The target is a bacterial protein containing an antitoxin VbhA domain, and the sequence used may cover only one domain of it.

Target sequence: MQHDAIPSELPRAPFDLNDFARRAVLAGIHQAVDDPSEMKFRIMLARDCGHLTDTQAREMIVAHKLEAA

Starting nanobody: QVQLQQSGGGLVQAGGSLRLSCAASGRTSGVKTYGWFRQAPGKEREFVGGIVLYLNVTTYADSVRGRFTISRDDAKATVYLQMNSLKPEDTAVYYCATLARDLDYTTGRLYPIWGQGTQVTVSS

The site is largely helical, with hydrophobic target residues such as Leu17, Phe20, Val25 and Leu45 bordered by loops carrying Asp16 and His51. Numbering is sequential along each chain and follows no antibody scheme. All structures and binding effects are computational estimates that await experimental testing.

## Trial 1

The first substitution is threonine 33 to alanine in CDR1. Thr33 rests against target Leu17 and Phe20 and hydrogen-bonds to His51. The variant is expected to be a weaker binder than the starting design, which remains the incumbent. It cannot be placed reliably on the target. Losing the hydroxyl and some packing may be costly in this background.

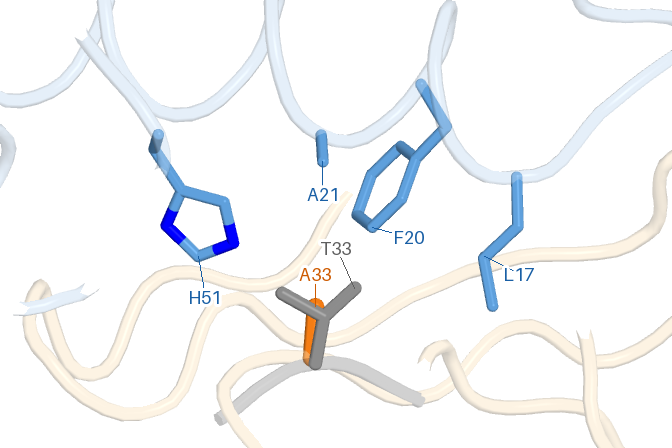
Threonine 33 to alanine near target Leu17, Phe20 and His51, with the old side chain gray, the new one orange and target residues blue. Throughout, dashed lines are the polar contacts of just the one model drawn; some don't hold up in repeat predictions, and the text doesn't count them.

## Trial 2

Tyrosine 34 to lysine in CDR1 accompanies proline 112 to glutamate in CDR3. Tyr34 grazes target Leu17 and Phe20, while Pro112 has no stable contact. Expected binding is essentially unchanged, and neither substitution is kept. Lys34 stays peripheral, and Glu112 hydrogen-bonds to target Asn18 and the Leu17 and Asn18 backbone. Binder Arg109 gains a salt bridge with target Asp16. Repulsion between Glu112 and Asp16, and lost packing of binder Val57 on target Ala24, may offset these gains.

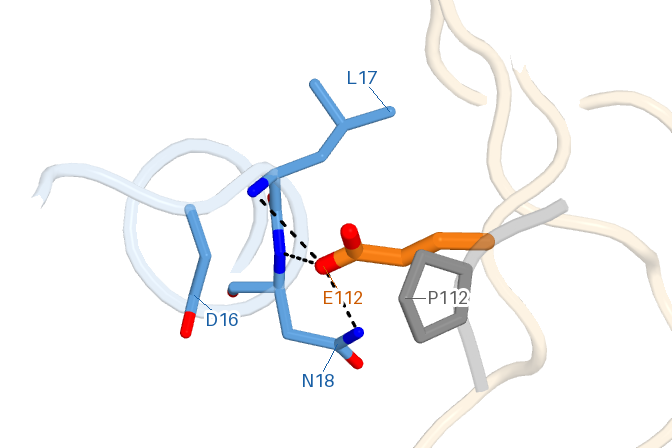
Proline 112 to glutamate beside target Asp16, Leu17 and Asn18.

## Trial 3

CDR2 receives glycine 50 to aspartate, tyrosine 54 to phenylalanine and threonine 59 to isoleucine. Gly50 skims target Phe20, and Thr59 packs against it. Tyr54 lies against target Leu45, Ala46, Cys49 and His51, hydrogen-bonding to the last. A weaker binder is expected, so the incumbent stands. No dependable binding arrangement emerges. A charge beside Phe20 or the missing tyrosine hydroxyl could be responsible.

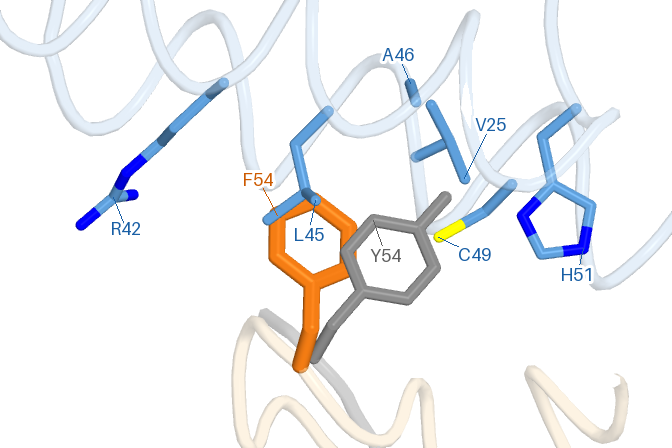
Tyrosine 54 to phenylalanine, overlaid on the earlier pose near target Leu45, Ala46, Cys49 and His51.

## Trial 4

This trial combines tyrosine 34 to leucine with two CDR3 substitutions, alanine 97 to isoleucine and arginine 101 to leucine. The original contacts are faint: Tyr34 with target Leu17 and Phe20, Ala97 with Leu17, and Arg101 with Asp48 through Gly50. The combination is expected to bind more weakly and is dropped. Its placement is uncertain, and such marginal contacts do not explain the loss.

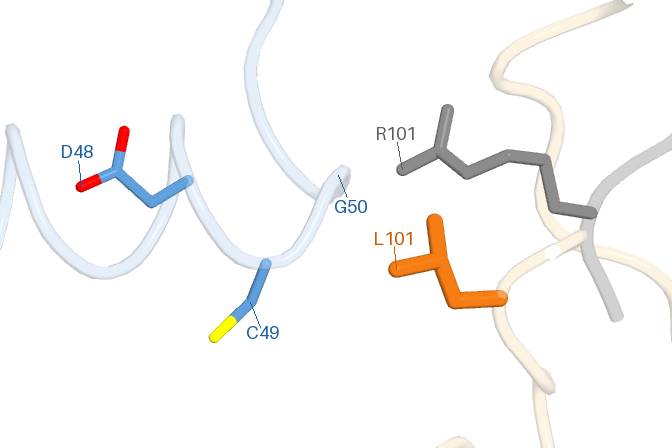
Arginine 101 to leucine near target Asp48, Cys49 and Gly50.

## Trial 5

The substitutions are threonine 33 to isoleucine, tyrosine 54 to valine and alanine 97 to tryptophan. Thr33 and Tyr54 both hydrogen-bond to target His51 amid hydrophobic packing, while Ala97 brushes Leu17. The incumbent stays, as this variant is expected to be the weaker binder. Its pose is unresolved. Neither isoleucine nor valine can maintain those hydrogen bonds, and tryptophan may crowd a position sized for alanine.

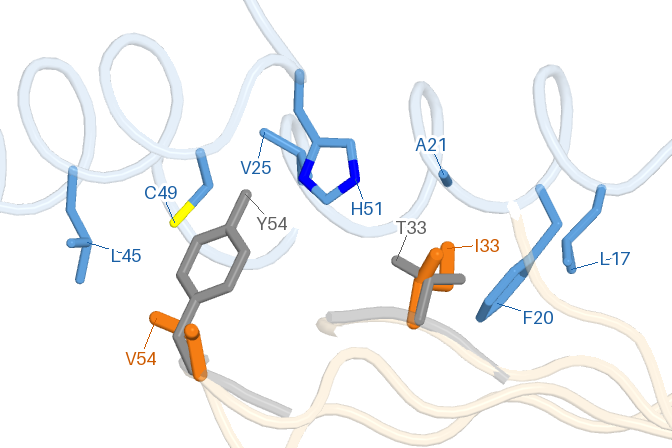
Tyrosine 54 to valine and threonine 33 to isoleucine, overlaid on the earlier pose near target Leu17, Phe20, Leu45 and His51.

## Trial 6

Tyrosine 54 to tryptophan is paired with leucine 99 to phenylalanine in CDR3. Tyr54 covers the target patch from Leu45 to His51, and Leu99 sits against Leu17 and Asn18. The expectation is a weaker binder, and the pair is discarded. The model finds no trustworthy pose, perhaps because one or both larger rings fit poorly.

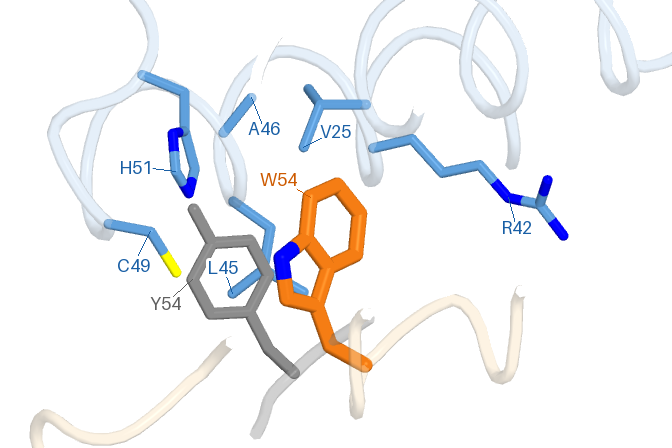
Tyrosine 54 to tryptophan near target Leu45, Ala46, Cys49 and His51.

## Trial 7

Lysine 32 to histidine in CDR1 comes with valine 57 to alanine in CDR2. Lys32 contacts target Cys49, and Val57 contacts Ala24. This variant is expected to be a stronger binder and becomes the incumbent. His32 retains the Cys49 contact, while Ala57 only grazes target Phe20. A compact, mostly neutral ring may suit Cys49 better than a flexible charged chain, although the two substitutions cannot be judged separately.

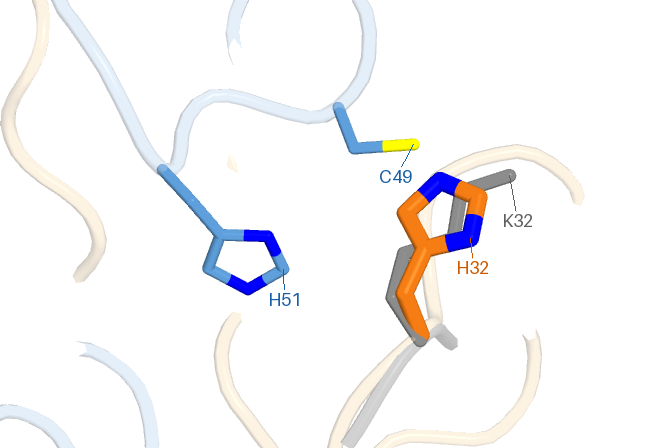
Lysine 32 to histidine beside target Cys49 and His51.

## Trial 8

The next variant carries threonine 33 to lysine, leucine 55 to histidine in CDR2 and arginine 101 to lysine. In the incumbent, Thr33 contacts target Leu17, Phe20 and His51, Leu55 meets Val25 and Gly28, and Arg101 hydrogen-bonds to the Asp48 backbone. A much weaker binder is expected, and nothing is retained. The variant has no well-defined placement. Charged or polar groups at positions 33 and 55 may clash with their nonpolar surroundings.

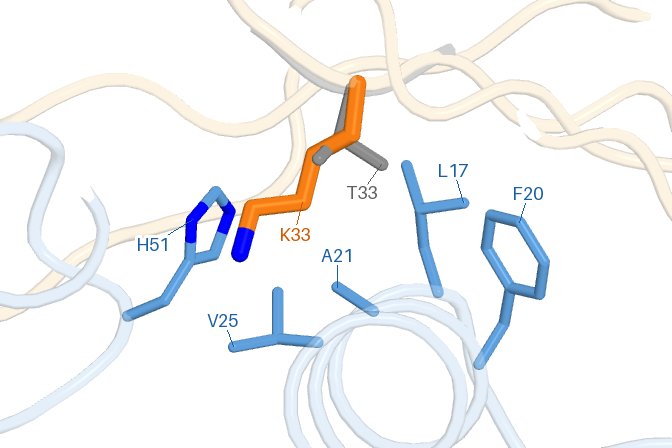
Threonine 33 to lysine, overlaid on the earlier pose near target Leu17, Phe20 and His51.

## Trial 9

Tyrosine 34 to phenylalanine is tested with tyrosine 54 to threonine. Tyr34 lightly touches target Leu17 and Phe20, whereas Tyr54 packs against Leu45, Cys49 and His51 and hydrogen-bonds to His51. Expected binding is far weaker, leaving the incumbent in place. No reliable complex results. Threonine keeps a hydroxyl but probably lacks the reach and surface of the tyrosine ring.

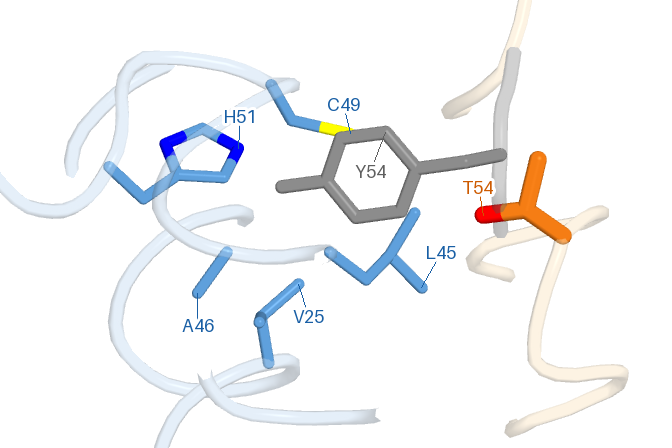
Tyrosine 54 to threonine near target Leu45, Cys49 and His51.

## Trial 10

Here the substitutions are tyrosine 54 to arginine, threonine 59 to isoleucine and leucine 99 to aspartate. The original residues contact, respectively, the target's Leu45 patch, Phe20, and Leu17 with Asn18. The variant is set aside because it is expected to be a far weaker binder. Its orientation is uncertain, plausibly because charges now face hydrophobic surface at both Leu45 and Leu17.

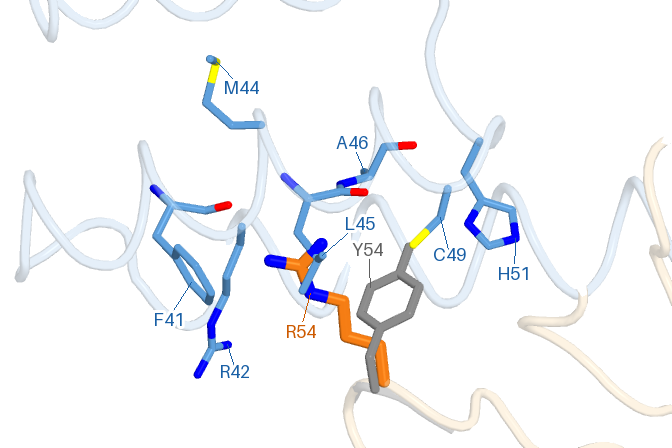
Tyrosine 54 to arginine, overlaid on the earlier pose near target Arg42, Leu45, Cys49 and His51.

## Trial 11

Histidine 32 to arginine and threonine 33 to aspartate join leucine 110 to phenylalanine in CDR3. His32 touches target Cys49, and Thr33 touches Leu17, Phe20 and His51. Leu110 contacts target Gly50 and makes a backbone hydrogen bond with Asn18. This design is expected to be a weaker binder and is not adopted. It takes a different pose, with salt bridges from Arg32 to target Glu38 and from Asp33 to Arg42. Phe110 lies against target Phe41, Met44, Leu45 and Asp48. These contacts apparently fail to compensate for the original arrangement.

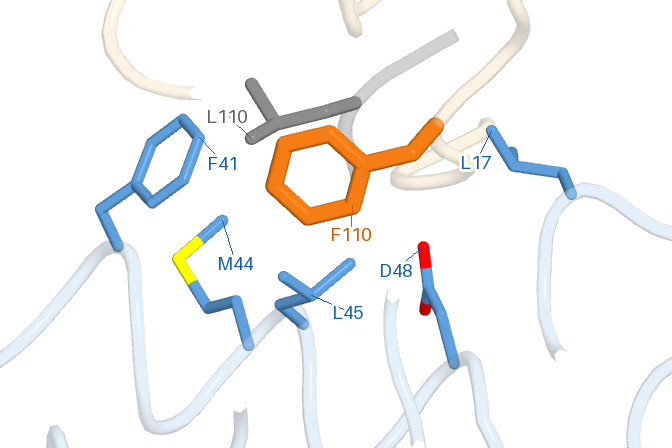
Leucine 110 to phenylalanine near target Phe41, Met44, Leu45 and Asp48, with the old binder overlaid on the new pose.

## Trial 12

This trial introduces threonine 59 to aspartate, threonine 98 to isoleucine in CDR3 and arginine 101 to leucine. Thr59 rests on target Phe20, Thr98 skims Leu17, and Arg101 bonds to the Asp48 backbone. The variant is expected to bind about as well as the incumbent, which is kept. Asp59 and Ile98 preserve the earlier contacts in a shifted pose, and binder Leu101 and Leu110 reach target Cys49. The new packing may balance lost hydrogen bonds, including those from Thr33 and Tyr54 to target His51.

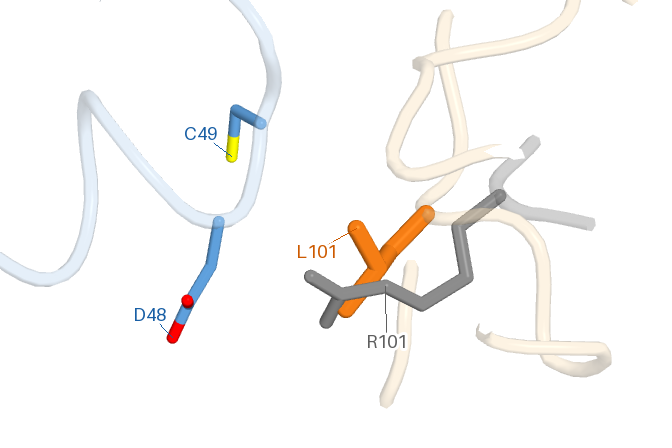
Arginine 101 to leucine near target Asp48 and Cys49, with the old binder overlaid on the new pose.

## Trial 13

The substitutions are tyrosine 54 to proline, leucine 55 to lysine and threonine 59 to isoleucine. Tyr54 engages target Leu45, Cys49 and His51, Leu55 meets Val25 and Gly28, and Thr59 meets Phe20. The result is expected to be a much weaker binder and is rejected. No credible pose is found. Proline may distort CDR2 while removing the aromatic contact, and lysine is probably a poor partner for Val25.

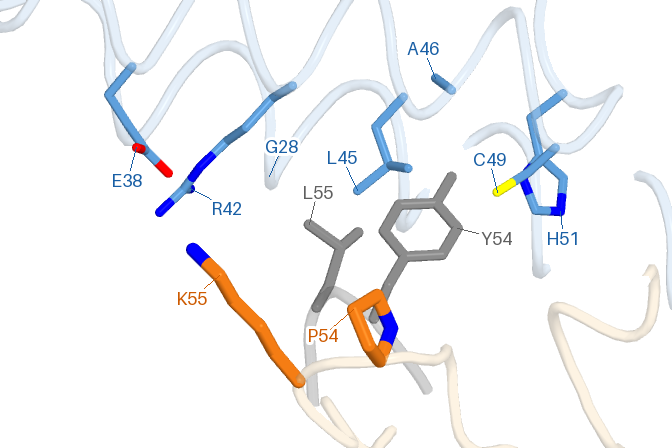
Tyrosine 54 to proline and leucine 55 to lysine, overlaid on the earlier pose near target Gly28, Arg42, Leu45 and His51.

## Trial 14

Glycine 50 to serine is tested alone, at a binder position that only skims target Phe20. Far weaker binding is expected, so glycine stays. The variant cannot be positioned with confidence. Together with the earlier aspartate variant, this suggests that the position lacks room for a side chain or needs glycine's backbone flexibility.

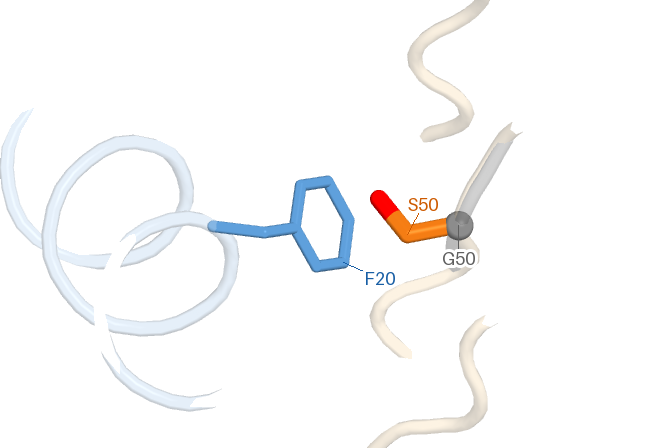
Glycine 50 to serine, overlaid on the earlier pose beside target Phe20.

## Trial 15

Threonine 33 to alanine and proline 112 to glutamate return, alongside threonine 106 to serine in CDR3. Thr33 contacts target Leu17, Phe20 and His51, while the other two have no persistent contact. A stronger binder is expected, and all three substitutions pass into the new incumbent. Ala33 grazes target Ala21, Ser106 makes no lasting contact, and Glu112 sits near the like-charged Asp16. Binder His32 now packs against and hydrogen-bonds to target His51, a bond Tyr54 loses. His32, absent in trial 1, may make Thr33 dispensable, but no single substitution can be credited.

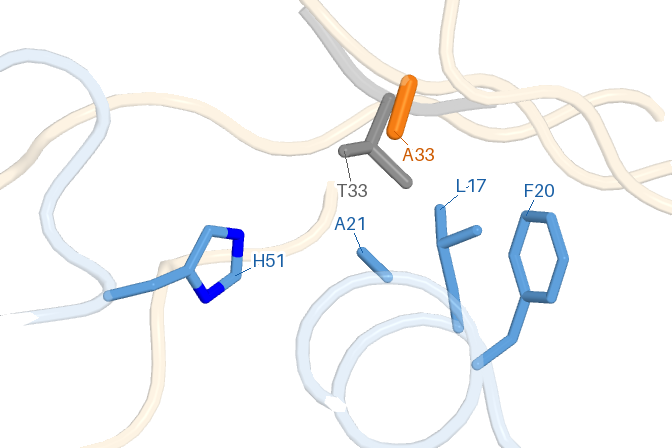
Threonine 33 to alanine near target Leu17, Phe20, Ala21 and His51.

## Trial 16

Alanine 100 to isoleucine alters a CDR3 residue with no stable target contact. The variant is expected to be a stronger binder and replaces the incumbent. Ile100 makes no steady contact either, so the effect is probably indirect, perhaps through loop shape. Binder Tyr54 gains a hydrogen bond to target Glu38 and packing against Phe41, and binder Phe47 regains contact with Phe20. Among the losses is the bond from Arg101 to the target's Asp48 backbone.

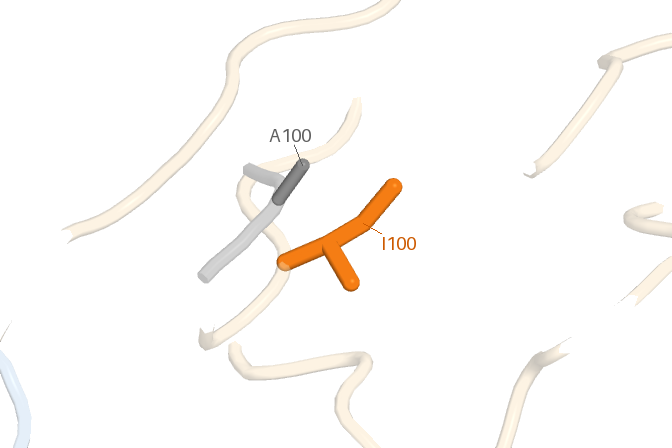
Alanine 100 to isoleucine, with the old binder overlaid on the new pose and no target residue close enough to draw.

## Final design and target preferences

The best design, from trial 16, carries His32, Ala33, Ala57, Ile100, Ser106 and Glu112. It is expected to be a far stronger binder than the start, and its interface is modelled with confidence.

Final sequence: QVQLQQSGGGLVQAGGSLRLSCAASGRTSGVHAYGWFRQAPGKEREFVGGIVLYLNATTYADSVRGRFTISRDDAKATVYLQMNSLKPEDTAVYYCATLIRDLDYSTGRLYEIWGQGTQVTVSS

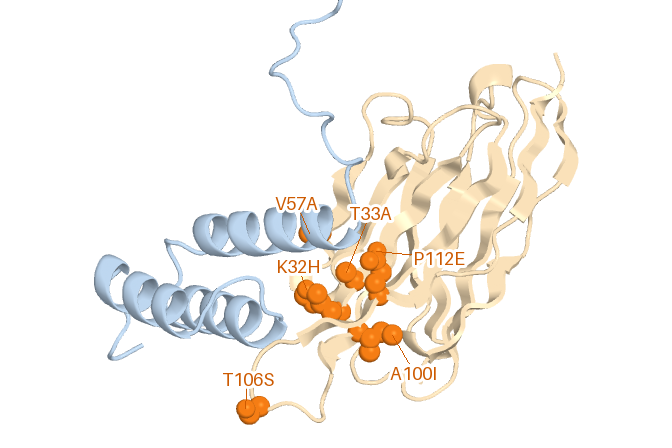
The final complex, with the target pale blue, the binder pale orange and side chains that differ from the start shown as orange spheres.

The predictions favor largely nonpolar coverage of the target's helices. Binder Phe47, Val52 and Thr59 meet target Phe20, binder Phe37 and Leu99 meet Leu17, and binder Leu55 meets Val25 and Arg42. Binder Arg101 and Leu110 pack against target Cys49, as does His32, which also hydrogen-bonds to His51. At binder position 54, tyrosine supplies a ring for target Phe41 and Leu45 and a hydrogen bond to Glu38. Every variant replacing it is expected to be weaker, though each carries other substitutions too.

The predictions also favor glycine at binder position 50, isoleucine over alanine at 100, and alanine at 33 only in the later background that includes His32. They argue against even a small side chain like serine at 50 and, less conclusively, against charges at 33, 54, 55 or 99. New salt bridges bring no predicted gain in the variants that form them, so shape and hydrophobic fit appear to be the better guides.